What Makes a Better Minibinder for an AP2 Domain-Containing Protein

The starting design is a 94-residue minibinder that lays its first helix across strands and helices of the target, an AP2 domain-containing protein from unclassified Sarcina.

Target sequence: MTAKELQKYFKDHLVPSRLYNMKGGHHKNRICLGWDKNRQEWEVYYSEGKAKIGLMQFDNESEACQRMKEEVSTVMELIYGLKIVS

Starting design: QKYNASNSLYFIYYFLKSMIEEEIKKNPKNKKELKKLLKDVKKEMQGKIAALEFALSSSSSSSSERERIEKKASRPFRRAARKYVRALRKIIRQ

Here is the predicted structure of the unmutated complex.
Amino acid sequence: MTAKELQKYFKDHLVPSRLYNMKGGHHKNRICLGWDKNRQEWEVYYSEGKAKIGLMQFDNESEACQRMKEEVSTVMELIYGLKIVS
Amino acid sequence: QKYNASNSLYFIYYFLKSMIEEEIKKNPKNKKELKKLLKDVKKEMQGKIAALEFALSSSSSSSSERERIEKKASRPFRRAARKYVRALRKIIRQ
């Protein structure tokens, strides 16, 4: 699974775009998928401004994307009451 | 895969916290009740995350053992999250 495929999955399942970001960086309040050029690692984290909360690091894109999918799906179900049907 | 075993729980907690904070801004009628809810959420859910982190710092370094501990702690944490979402929704409907 690539980041482009994951973004299509979120769009196809109507995940509100303000809940996630596929390009890393710093955001107000959302789950992010990013690339750390210095460590050559993929990252999944919750961005609260400059803080990367709950940072997870992966050696490959597919593992990072699969984890990102799971985390966004969990938040959708528990917090927003929306079940994502695969 | 490099992560703190409590990382998933942070995502749930921070989204709930953000949701309540946003409601405080747009619902001044219930501001005091919402602030009390936010305080209760922070106390219980941060406490559960801290307890999980302590349990993991006490265990051996096996990644499968750490994942098992995280999964076992996830059930009561998710139950707390659902409880607080229901409480928030009741306040919004007032």
């Amino acid at each position: 699974m690539t980041a482009k495929e994951l973004q299509k999955y979120f769009k196809d399942h109507l995940v509100p775009s303000r809940l996630y970001n596929m390009k890393g960086g710093h955001h107000k309040n959302r789950i992010c998928l990013g690339w750390d050029k210095n460590r050559q690692e993929w990252e999944v984290y919750y961005s609260e401004g400059k803080a990367k909360i709950g940072l997870m690091q992966f050696d490959n894109e597919s593992e990072a994307c699969q984890r990102m999918k799971e985390e966004v799906s969990t938040v959708m179900e528990l917090i927003y009451g929306l079940k994502i049907v695969s | 895969q490099k992560y703190n075993a409590s990382n998933s729980l942070y995502f749930i907690y921070y989204f709930l916290k953000s949701m309540i904070e946003e409601e405080i801004k747009k619902n001044p009628k219930n501001k005091k009740e919402l602030k009390k809810l936010l305080k209760d959420v922070k106390k219980e859910m941060q406490g559960k995350i801290a307890a999980l982190e302590f349990a993991l710092s006490s265990s051996s370094s096996s990644s499968s053992e750490r994942e098992r501990i995280e999964k076992k702690a996830s059930r009561p944490f998710r139950r707390a999250a659902r409880k607080y979402v229901r409480a928030l929704r009741k306040i919004i409907r007032q």

Along that helix, binder Asn7, Phe11, Tyr14 and Phe15 face a surface that includes target Ile31, Tyr46, Ile53 and Met56. The binder's third helix rests against target Leu78 and Ile79. All structures and outcomes here come from computation, not measurement. Each candidate modifies the best design so far, and its substitutions are kept only if predicted binding improves.

Candidate 1. What does Tyr14Arg/Glu22Arg do to the binder's first helix? Result: Predicted affinity falls. Binder Arg14 keeps touching target Tyr46 and forms a salt bridge with Glu48, but loses Ile53, while binder Lys17 loses its own bridge to target Glu48. Binder Arg22 lands near the like-charged target Arg18. Either substitution could be responsible.

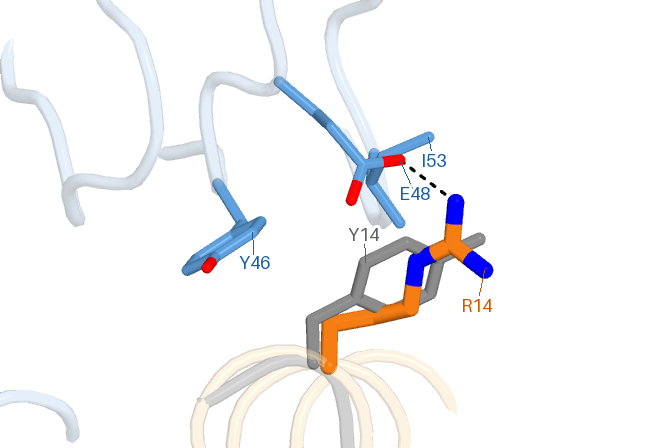
Tyr14Arg beside target Tyr46, Glu48 and Ile53, with the old side chain gray, the new one orange and target residues blue. Dashes in these pictures mark polar contacts in a single prediction; a bond that most other predictions lack is treated as absent in the text.

Candidate 2. How does Phe11Ile fare in the middle of the interface? Result: Predicted binding is stronger, and this becomes the best design so far. Binder Ile11 retains target Ile31, Tyr45, Tyr46 and Glu71, giving up Val44, Gly54 and Met56. Hydrogen bonds appear from binder Ser18 to target Tyr46 and from binder Arg89 to the target Ile79 backbone. The smaller side chain may let the binder seat better.

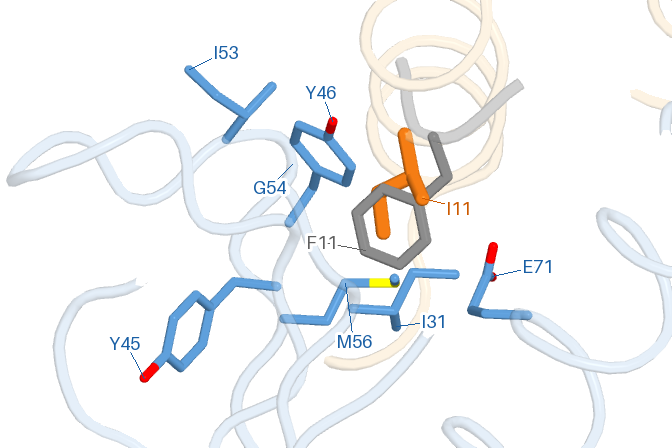
Phe11Ile among target Ile31, Tyr45, Tyr46, Met56 and Glu71.

Candidate 3. What follows from Leu16Val/Arg89Phe, in the first and third helices? Result: Predicted affinity holds about steady. Binder position 16 only grazes the target in either form. Binder Phe89 replaces the hydrogen bond to target Ile79 with packing, and binder Arg78 shifts from target Leu78 to Thr74. Gains and losses may cancel.

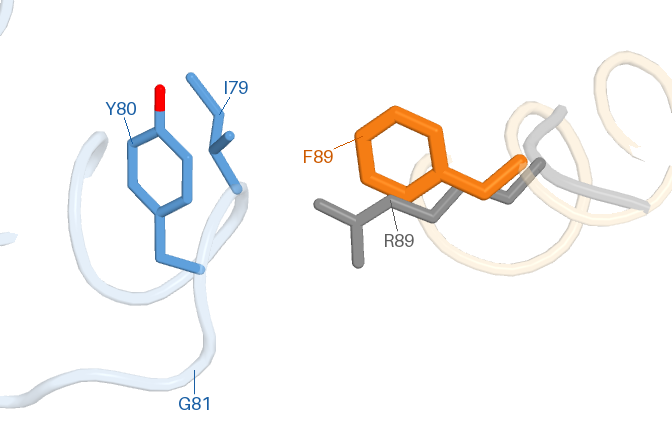
Arg89Phe near target Ile79, Tyr80 and Gly81.

Candidate 4. How does the first helix respond to Asn7Leu/Ile12Met? Result: Predicted binding is far weaker. Binder Leu7 still meets target Gly54 and Met56 and adds Glu71, but cannot make asparagine's hydrogen bond to the target Leu55 backbone. Binder Met12 keeps target Leu78 but loses Thr74. The lost bond is a plausible cause, though neither substitution is tested alone.

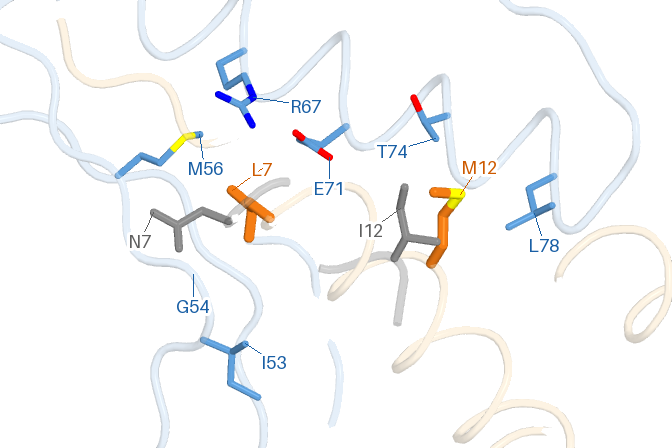
Asn7Leu/Ile12Met with target Gly54, Met56, Glu71, Thr74 and Leu78.

Candidate 5. What is the effect of Asn7Val/Tyr14Phe? Result: Predicted affinity falls sharply. Binder Phe14 preserves tyrosine's packing partners, whereas Val7 loses the bond to target Leu55. As in candidate 4, the bond between binder Ser18 and target Tyr46 also disappears. The shared pattern suggests that Asn7 anchors the helix, although the missing hydroxyl at binder position 14 could contribute.

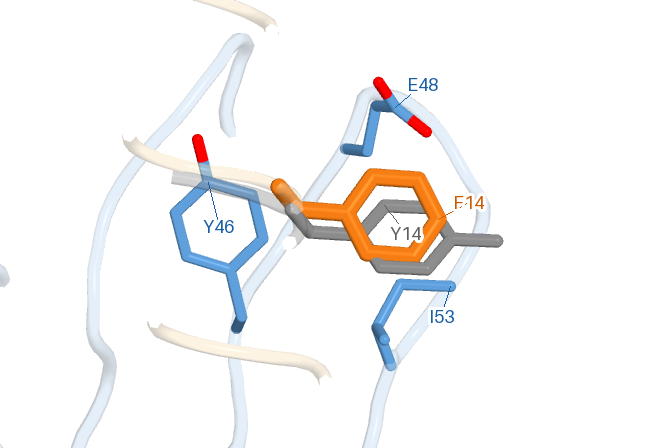
Tyr14Phe against target Tyr46, Glu48 and Ile53.

Candidate 6. What does Gln1Asn do at the binder's N-terminus? Result: Predicted binding is essentially unchanged. Binder Gln1 has no lasting contact in the best design so far, while Asn1 touches target Gln57 and makes a backbone-to-backbone hydrogen bond with it. A contact at a potentially mobile chain end may be worth little.

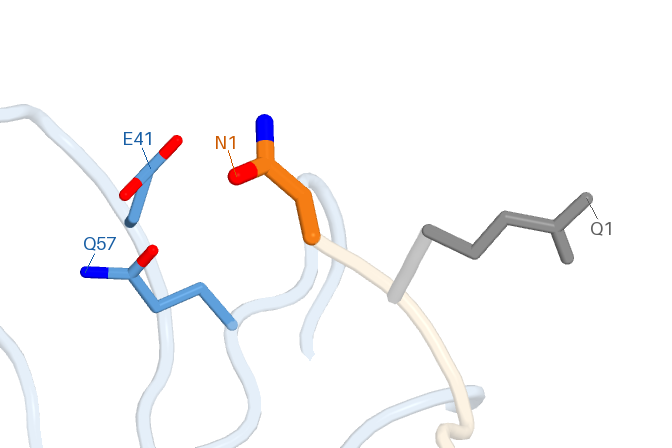
Gln1Asn near target Glu41 and Gln57, with the old binder superimposed on the new pose.

Candidate 7. How does Arg78Asn/Arg89Tyr play out in the third helix? Result: Predicted affinity stays about level. Binder Asn78 lies against target Leu78, as arginine did. Binder Tyr89 gives up the backbone hydrogen bond and only brushes target Ile79 and Tyr80. Together with candidate 3, this suggests the bond is dispensable.

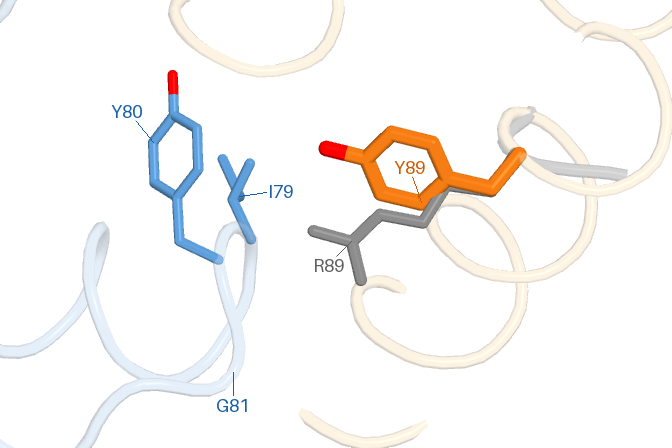
Arg89Tyr beside target Ile79, Tyr80 and Gly81.

Candidate 8. What happens with Tyr3Arg/Phe15Leu? Result: The pair is predicted to impair binding. Binder Tyr3 rested on target Arg67, but Arg3, which shares that residue's charge, finds no stable partner. Binder Leu15 keeps target Tyr46 and Val75 while losing Leu19, Ile31 and Ile79. Leucine may underfill this pocket, but the two effects cannot be separated.

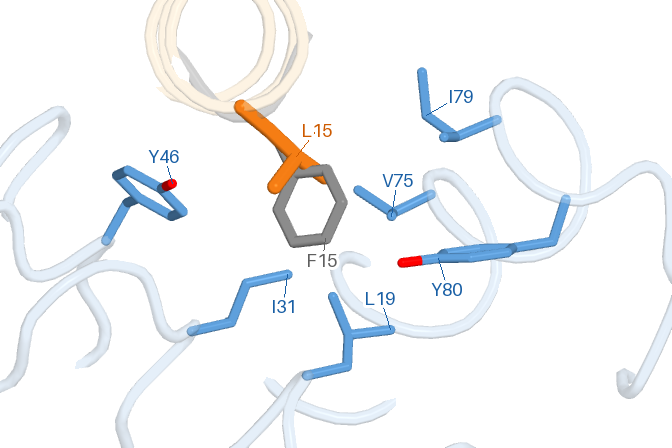
Phe15Leu among target Leu19, Ile31, Tyr46, Val75 and Ile79.

Candidate 9. How does Ser18His fare farther along the first helix? Result: There is little change in predicted affinity. Binder His18 retains serine's packing and hydrogen bond with target Asn29 but drops the bond to Tyr46. That bond alone therefore seems unlikely to explain the earlier outcomes.

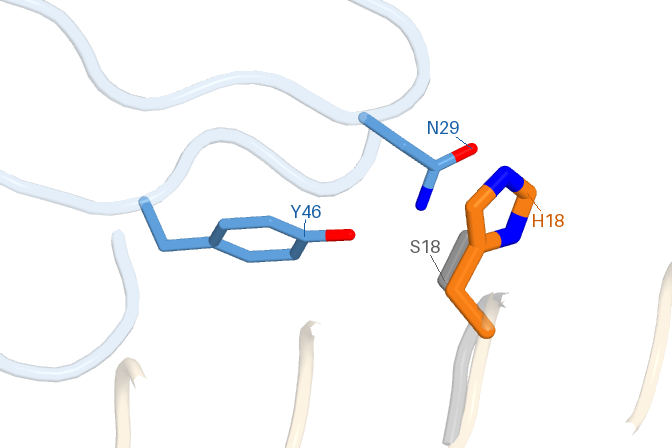
Ser18His next to target Asn29 and Tyr46.

Candidate 10. What comes of Phe15Trp/Glu22Val? Result: Predicted binding is about as strong as before. Binder Trp15 keeps all of phenylalanine's partners, reaches target Arg30 and donates a hydrogen bond to Tyr80. Binder Val22 loses glutamate's faint contact with target Asn29. Binder Ile11, Tyr14 and Ser18 each shed some packing, so the bulky ring may cost as much as it gains.

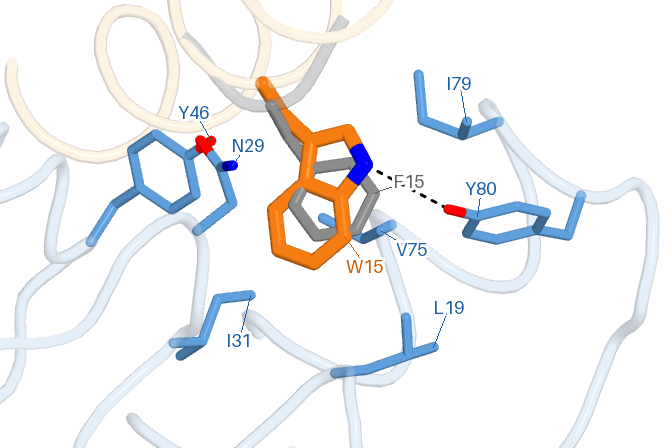
Phe15Trp with target Leu19, Ile31, Tyr46, Val75, Ile79 and Tyr80.

Candidate 11. Where does Tyr3Glu/Ile11Phe leave the design? Result: Predicted affinity falls. Binder Glu3 scarcely reaches target Arg67, despite their opposite charges. Binder Phe11 regains its broader contacts, but binder Phe15 loses target Ile79. This agrees with candidate 2 in favoring isoleucine, though removing binder Tyr3 may also matter.

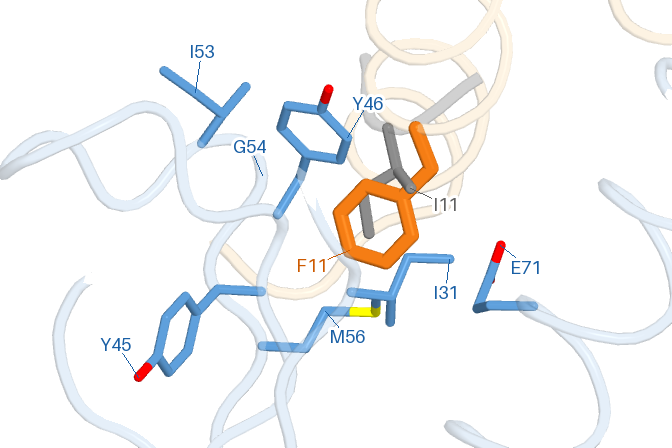
Ile11Phe among target Ile31, Tyr45, Tyr46, Met56 and Glu71.

Candidate 12. What is the effect of Tyr14Gly? Result: Predicted binding is weaker. The binder's tyrosine covered target Tyr46, Glu48 and Ile53, whereas glycine hardly touches even Tyr46. A new hydrogen bond from binder Ser18 to target Glu48 does not compensate. Lost packing is the likely cause, and glycine may also loosen the helix.

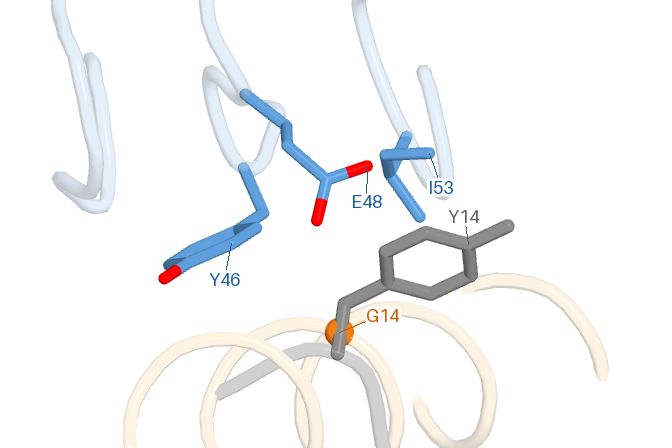
Tyr14Gly opposite target Tyr46, Glu48 and Ile53.

Candidate 13. How does Gln1Asn/Phe15His fare? Result: Predicted affinity rises, making this the best design so far. Binder Asn1 again bonds to the target Gln57 backbone. Binder His15 loses target Ile31 but keeps Leu19, Val75 and Ile79, and hydrogen-bonds to both Tyr46 and Tyr80. Binder Met19 also regains target Tyr80. Since Gln1Asn alone made little difference, histidine probably drives the gain, its compact polar ring reaching both tyrosines where tryptophan bonded to just one.

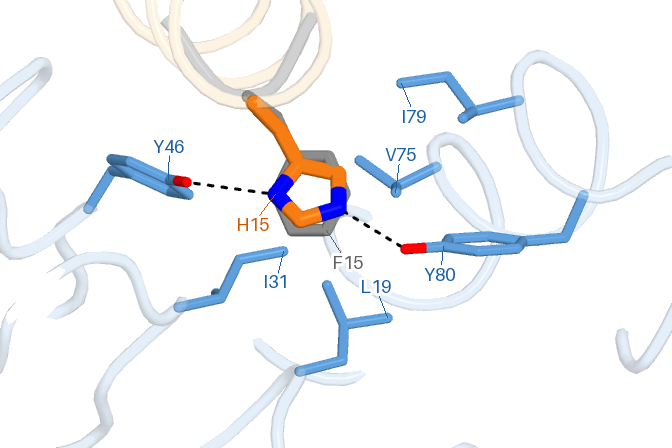
Phe15His with target Leu19, Tyr46, Val75, Ile79 and Tyr80.

Candidate 14. What does Arg78Gln/Arg82Lys do in the third helix? Result: Predicted affinity barely moves. Both new binder side chains lie against target Leu78, as the arginines did. The contact probably relies on their carbon chains rather than on arginine's charged tip.

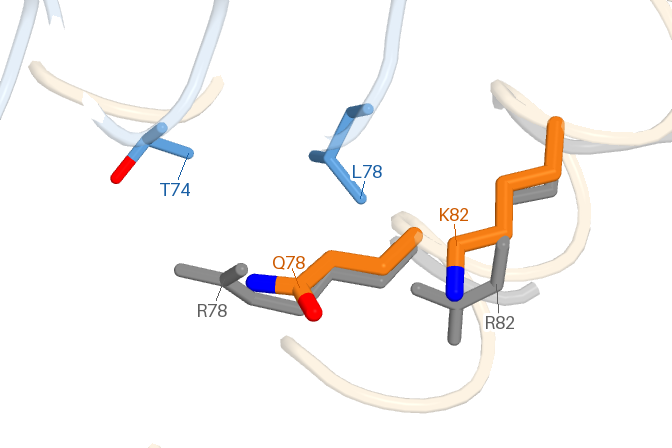
Arg78Gln/Arg82Lys near target Thr74 and Leu78.

Candidate 15. What does Tyr14Gly do with binder His15 now beside it? Result: It is again predicted to impair binding. Packing on target Glu48 and Ile53 vanishes, and only a faint touch on Tyr46 remains. Binder Ile11 picks up target Tyr45, but apparently this cannot replace the ring.

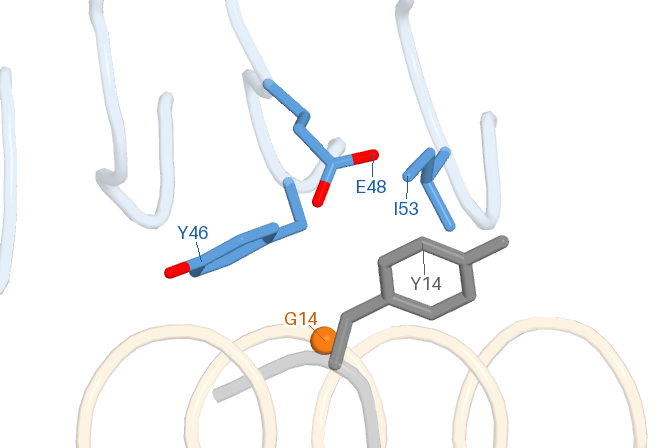
Tyr14Gly facing target Tyr46, Glu48 and Ile53.

Candidate 16. How does Ser64Gly, in the third helix, affect the design? Result: Predicted binding stays much the same. Neither serine nor glycine at this binder position makes a lasting target contact, consistent with the neutral outcome.

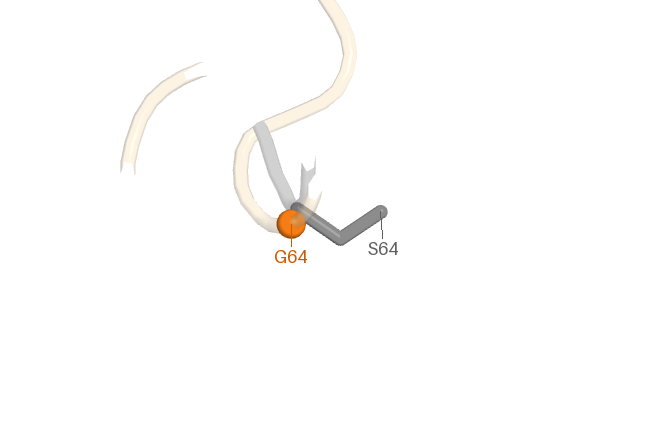
Ser64Gly, with no target residue close enough to draw.

The best design overall is candidate 13, which carries Gln1Asn/Phe11Ile/Phe15His. Its interface is modelled with confidence, and its predicted binding is far stronger than that of the starting design.

Final design: NKYNASNSLYIIYYHLKSMIEEEIKKNPKNKKELKKLLKDVKKEMQGKIAALEFALSSSSSSSSERERIEKKASRPFRRAARKYVRALRKIIRQ

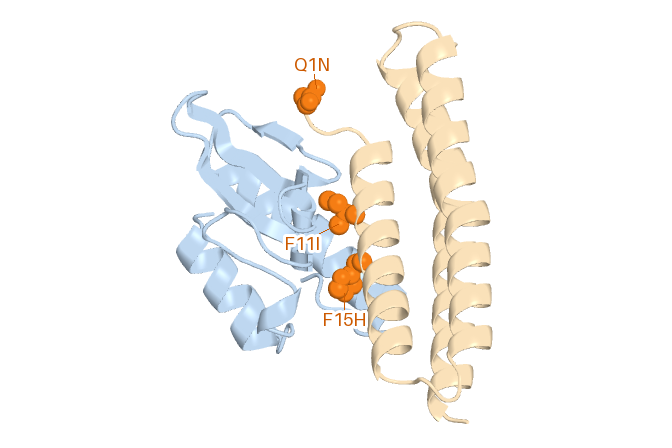
The final complex, with the target pale blue, the binder pale orange and side chains that differ from the start as orange spheres.

The predictions favor a binder whose first helix carries the interface. Binder position 11 prefers isoleucine to the larger phenylalanine against target Ile31 and Tyr46. Binder position 14 does best with tyrosine across target Tyr46, Glu48 and Ile53, and position 15 with histidine bonding to target Tyr46 and Tyr80. Evidence from paired substitutions also supports keeping binder Asn7 for its bond to the target Leu55 backbone and, less firmly, binder Tyr3 and Ile12. Binder positions 78, 82 and 89 tolerate the alternatives tried. The predictions argue against glycine at binder position 14 and, more tentatively, against hydrophobic replacements at 7, leucine at 15 and charges at 3. On this target, well-fitted side chains with suitably placed hydrogen bonds appear to matter more than added bulk.